The target is a Rieske domain-containing protein from Sphingobacteriaceae.

Target sequence: MKKTAVLAIGIFLLVSCAKEDSGVPDVYVNYRFLDVEYESKRDENGLFMVSGQGVAGLMIYRISSGNYVAFDRCSTVNPGQKCAVKAEEGSAFTVIDPCSGAKFSVIDGAPAKAPAKKALKKYNVSPAVGGGYTVIN

Starting nanobody, numbered sequentially along its chain: QVQLQESGGGLVQAGGSLRLSCVASGRRDEDLRMVWFRQAPGKERKFVAAISKTDEFVAESVKGRFTISRDNAKNTVHLQMNSLKPEDTAVYYCHSLDIFVRKDYWGKGTQVTVSS

Nothing here is measured in a lab: the structures are computed, and each effect is judged from a prediction of the interface.

The first variant makes the change D55F in the nanobody's CDR2, and predicted binding is sharply reduced. D55 hydrogen-bonds to the target's S91 and the backbone of F93, and rests against F93. Phenylalanine is bulkier and cannot make those bonds, which may be why no reliable complex emerges. The starting design remains the incumbent.

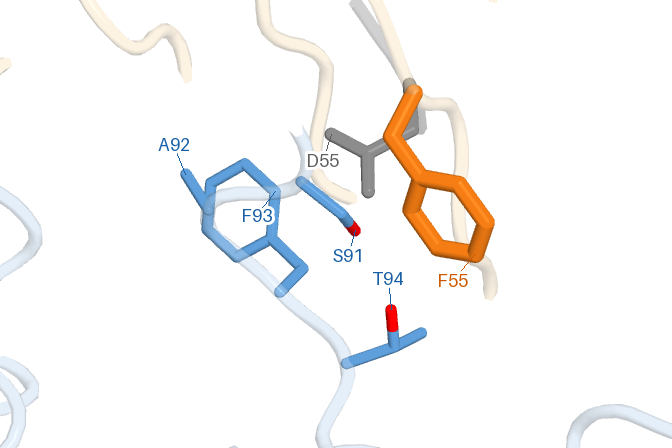
D55F beside target S91, A92 and F93, with the old side chain gray, the new one orange and target residues blue. Each close-up shows one of several predicted models, with close polar atoms joined by dashes; the text counts only contacts that most of the models share.

Pairing D55E with D104E in CDR3 comes out behind in the prediction. Both acids grow by one carbon. E55 still bonds to target S91 and the nearby backbone, while E104 keeps the bond to target S65's backbone but loses the one to its side chain. The nanobody's R33 also loses its bond to target I63's backbone. Keeping the charge does not seem to be enough.

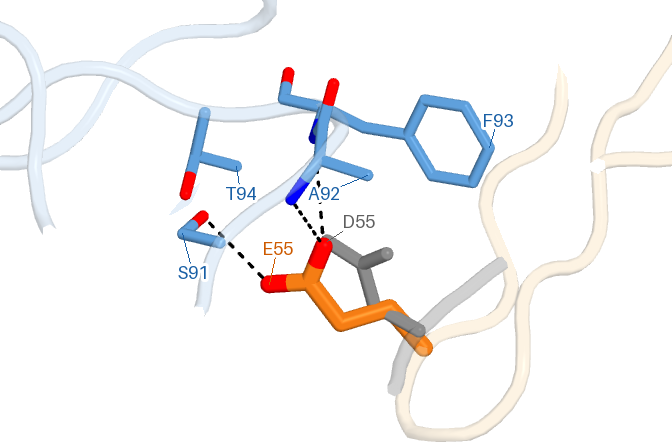
D55E near target S91, A92 and F93.

With D55Y and E56V in CDR2 and L97D in CDR3, predicted binding falls steeply, and the model cannot place the nanobody with confidence. E56 only grazes target F93, as L97 does target R62. Putting another ring in place of the hydrogen-bonding D55 is a plausible cause, though it is not isolated here.

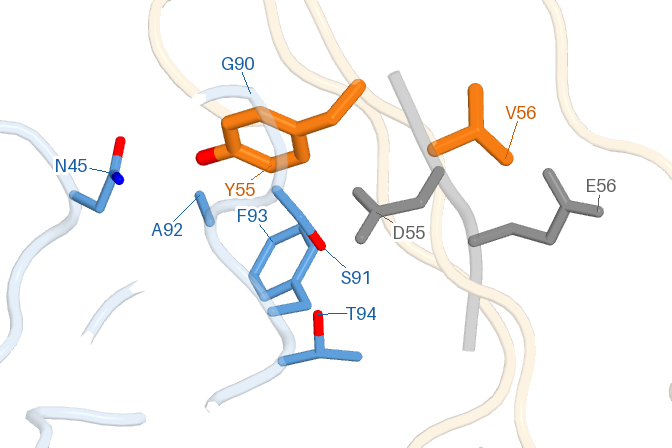
D55Y and E56V near target N45, S91 and F93.

A50F and F57N in CDR2, with R102Q in CDR3, are expected to hurt badly. In the incumbent, A50 and F57 both lie against target F93, F57 also meets S105, and R102 rests on E39. The variant has no dependable bound structure. Crowding F93, stripping its nonpolar cover and removing the charge opposite E39 could each contribute.

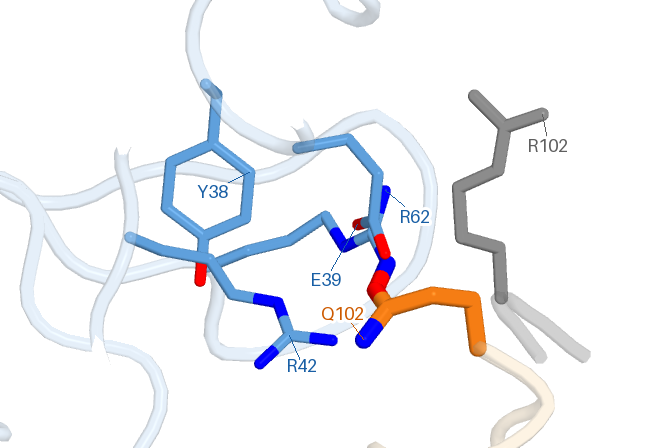
R102Q near target E39, R42 and R62.

Next is S52K in CDR2, and predicted binding is greatly improved. Serine only contacts target F93. Lysine lies along A92 and F93 and hydrogen-bonds to N45 and the backbone of E44, while the framework's F47 gains contact with target I63. The likely advantage is reach: a long nonpolar stem covers one target loop while the amino tip bonds to another. This variant becomes the incumbent.

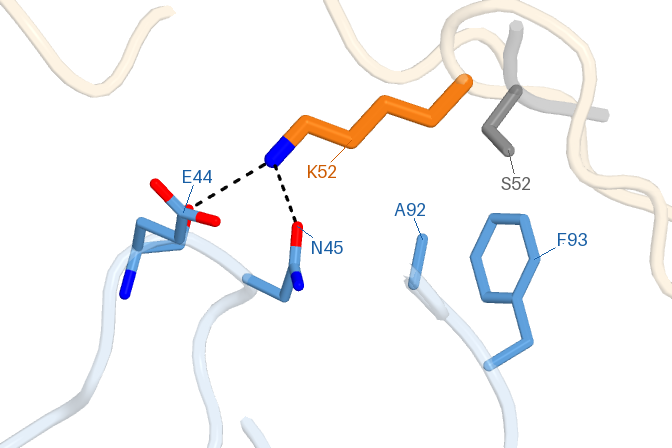
S52K with target E44, N45, A92 and F93.

The CDR3 combination L97I, I99T and D104T lands far behind in the prediction, without a trustworthy pose. In the incumbent, L97 brushes target R62 and S65, and I99 brushes R42 and E44. D104 has more to lose, since it bonds to both the backbone and side chain of S65. All three replacements branch close to the backbone, which might also strain the loop.

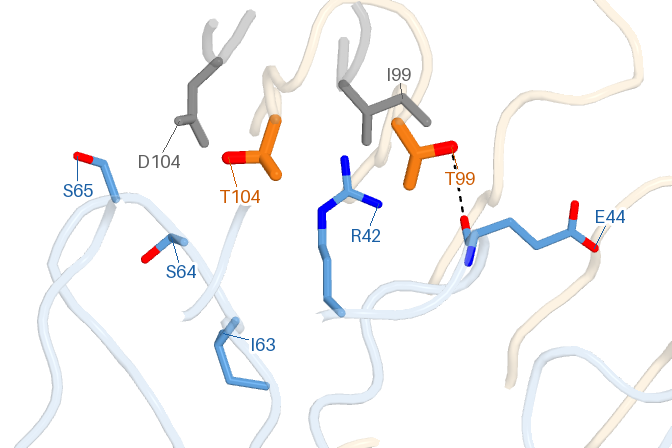
D104T and I99T near target R42, E44, S64 and S65.

Changing D55N and V58Y, both in CDR2, strongly reduces predicted binding. In the incumbent, D55 now bonds to the backbone of target A92 and touches A92 and F93. Asparagine keeps all this and adds a bond to G90's backbone, while neither residue at 58 steadily meets the target. Elsewhere, F47 leaves target I63 and F57 leaves D108. The lost charge may matter, but the local contacts do not explain so large a drop.

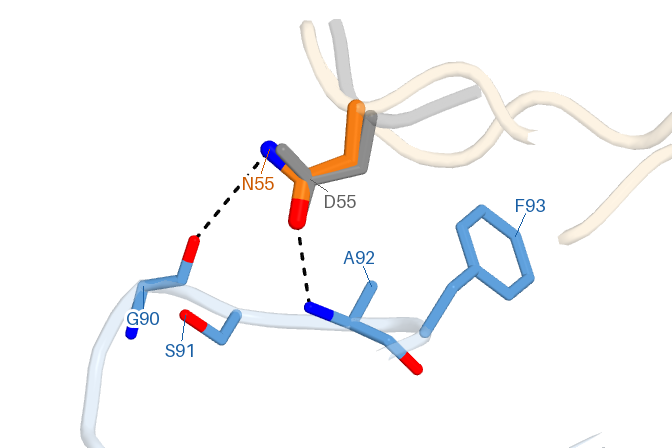
D55N beside target G90, A92 and F93.

L97K, R102L and D104N in CDR3 are together expected to do serious harm, and no convincing complex forms. The incumbent's R102 makes a salt bridge with target E39, which leucine cannot do. D104 loses its charge beside target S65, and lysine at 97 could bring a positive charge near target R62. Any of these might be responsible.

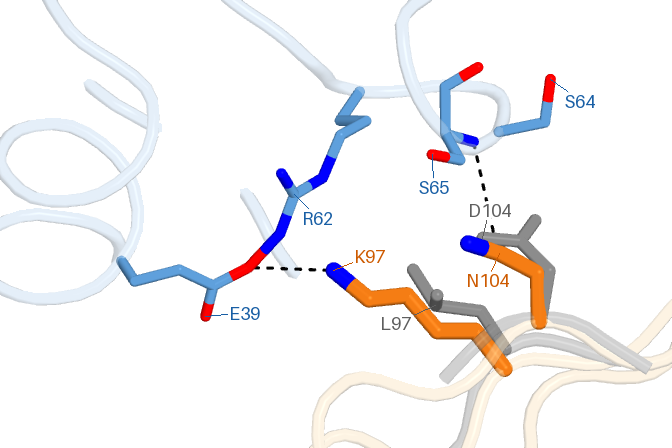
D104N and L97K near target E39, R62, S64 and S65.

R33A, alone in CDR1, causes a large loss of predicted binding. The arginine hydrogen-bonds to target Y61 and the backbone of R62 and I63, and also leans on F93. Alanine has neither the length nor the donors for this, and the model no longer settles on a pose. R33 appears to anchor the nanobody to this target strand.

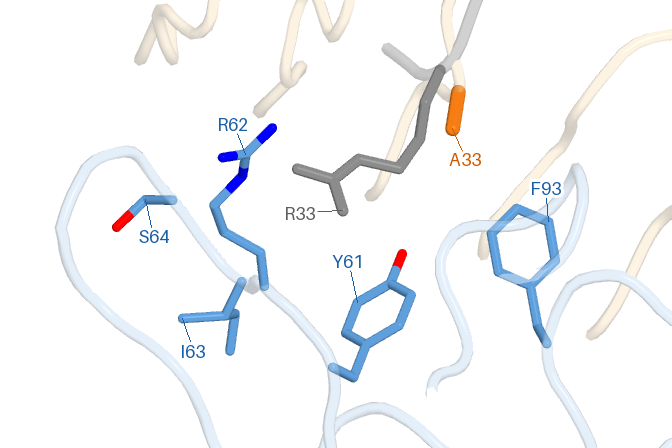
R33A near target Y61, R62, I63 and F93.

The variant with K52P, D55E and L97N trails the incumbent by a wide predicted margin, and its placement is uncertain. Proline cannot reproduce lysine's bonds to target E44 and N45, and may distort CDR2. That is a reasonable suspect, but the acid beside target A92 is also lengthened and the light contact at 97 turns polar.

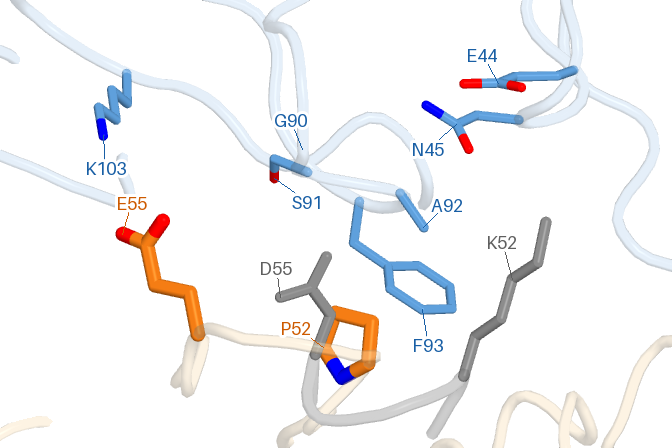
K52P and D55E near target E44, N45, A92 and F93.

With F57L and V58Y in CDR2 and I99L in CDR3, predicted binding is improved. L57 keeps contact with target F93 and I107 and trades D108 for S105. Where isoleucine only skimmed the target, L99 settles against R42 and N45, and its backbone hydrogen-bonds to R42. Y58 has no lasting target contact. F47 loses target I63 and D104 loses its bond to S65's side chain, so better-fitting leucines may outweigh those costs, though no change is tested alone. All three enter the new incumbent.

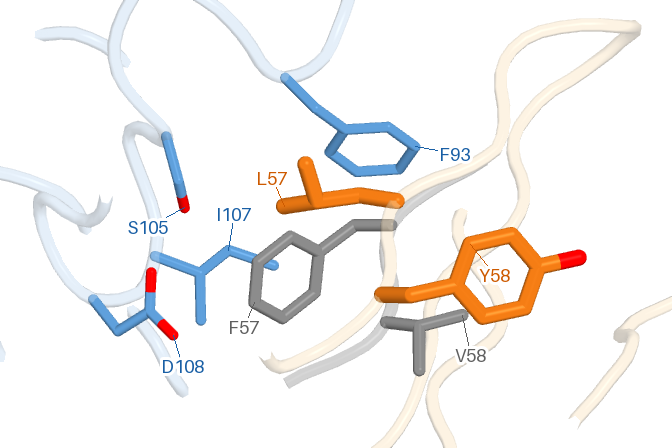
F57L and V58Y near target F93, S105, I107 and D108.

D55N, combined with D98H and R102N in CDR3, comes out behind in the prediction. N55 again adds a bond to target G90's backbone, and position 98 stays out of steady contact. N102 gives up the salt bridge with target E39 for a hydrogen bond to R62, which L97 now also contacts. The new contacts apparently do not make up for the altered charges.

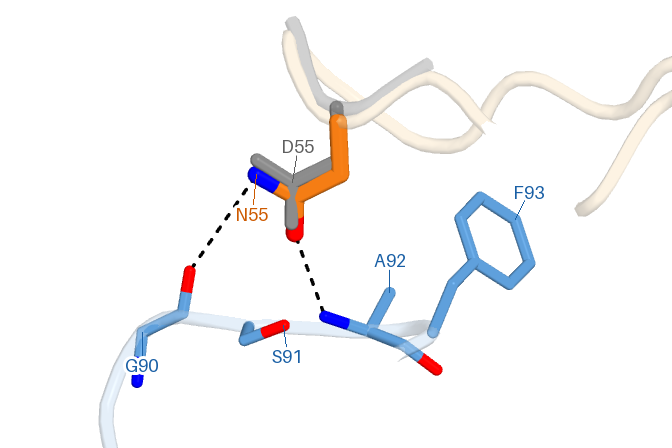
D55N with target G90, S91, A92 and F93.

Introducing A50I, D55E and L99R is expected to hurt considerably. I50 still meets target F93, but R33 no longer does, perhaps because the larger neighbor crowds it. E55 keeps the bond to target A92's backbone and adds one to S91. R99 loses leucine's hold on target R42 and N45, possibly because the two arginines repel.

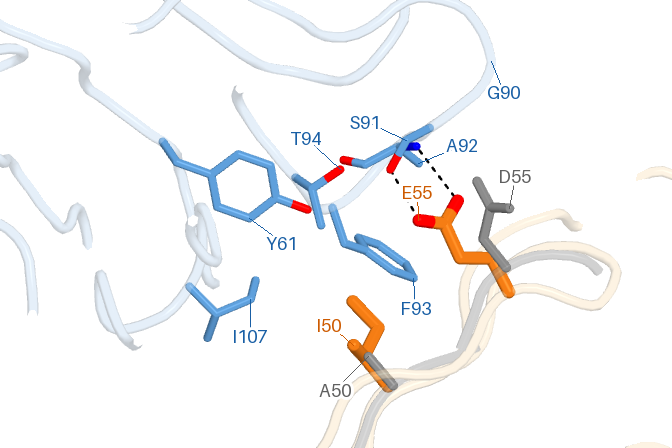
D55E and A50I near target Y61, S91, F93 and I107.

On its own, R102P reduces predicted binding. Proline still touches target E39, but the salt bridge is gone. This suggests that a positive charge is useful here, although proline could also be altering the shape of CDR3.

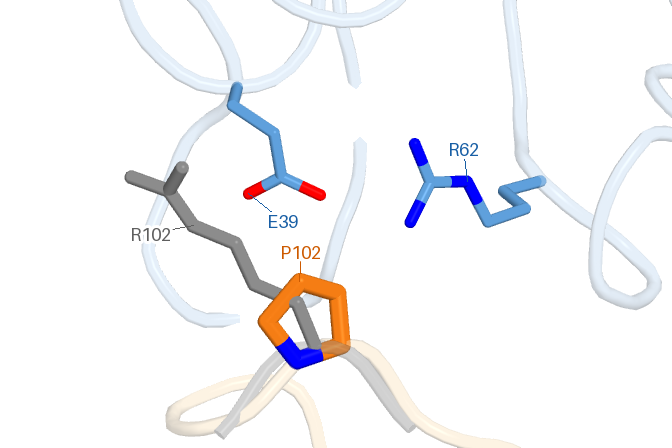
R102P near target E39 and R62.

R33Y puts the design far behind in the prediction. Tyrosine contacts and hydrogen-bonds to target N45, abandoning arginine's interactions with Y61, R62, I63 and F93, and D55 loses some contact with target A92. Since both a small residue and a large one fare poorly here, arginine's particular reach and hydrogen-bond donors seem to count for more than bulk.

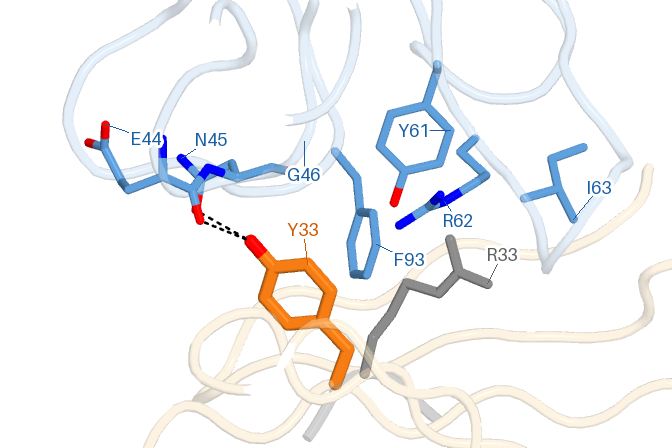
R33Y among target N45, Y61, I63 and F93.

When A59V in CDR2 accompanies D104Q, predicted binding drops heavily. V59 loses alanine's faint contact with target D108. Q104 keeps the contacts with target S64 and S65, including the backbone bond, and adds a bond to S65's side chain. The contacts do not account for the decline, though the lost negative charge or a shift in CDR2 might.

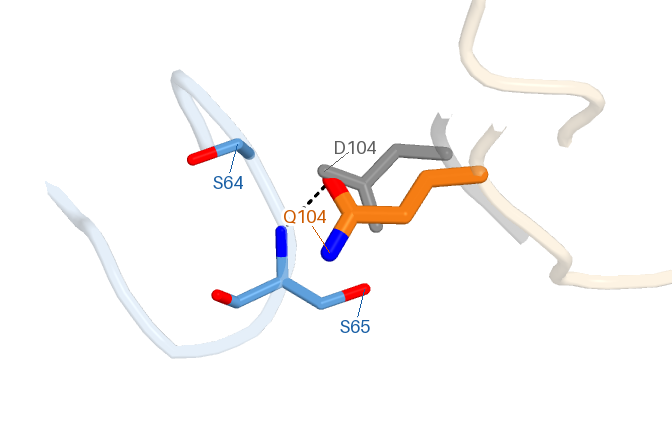
D104Q beside target S64 and S65.

R28I in CDR1 and F100K in CDR3 are together expected to help. Neither position makes steady contact with the target before or after, so the contacts offer no explanation, and an indirect effect on the loops is only a guess. Both changes are kept.

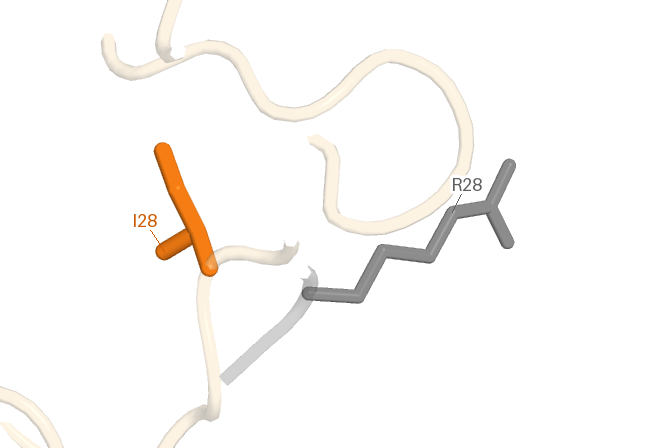
R28I, with no target residue close enough to be drawn.

That incumbent is the best design overall. It carries R28I, S52K, F57L, V58Y, I99L and F100K, has a confidently modelled interface, and comes out far ahead of the start in the prediction.

Final nanobody: QVQLQESGGGLVQAGGSLRLSCVASGRIDEDLRMVWFRQAPGKERKFVAAIKKTDELYAESVKGRFTISRDNAKNTVHLQMNSLKPEDTAVYYCHSLDLKVRKDYWGKGTQVTVSS

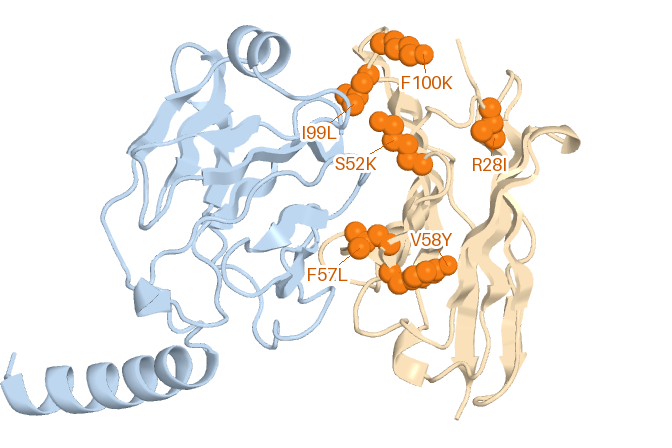
The final complex, with the target pale blue, the nanobody pale orange and the side chains that differ from the start as orange spheres.

For this target, the predictions favor a binder that surrounds F93 while hydrogen-bonding to the strand and loops nearby. The best-supported choices are arginine at nanobody position 33, bonding to target Y61 and the backbone of R62 and I63, and lysine at 52, stretching past target F93 to E44 and N45. Aspartate is preferred at 55, beside target A92, and arginine at 102, facing target E39.

With less direct evidence, the predictions also favor a small residue at 50, leucine at 57 against target F93 and I107, leucine at 99 against target R42 and N45, and aspartate at 104 beside target S65. The nanobody's F37 and F47 cover target I63 and I107, and its H95 and W106 meet S64, though none of these is varied.

The changes to avoid, according to the predictions, are alanine or tyrosine at 33, a ring at 55 and proline at 102. Even mild substitutions for the aspartates at 55 and 104 appear only in variants that fall behind, always alongside other changes, and an extra modelled hydrogen bond there is no guarantee of better predicted binding.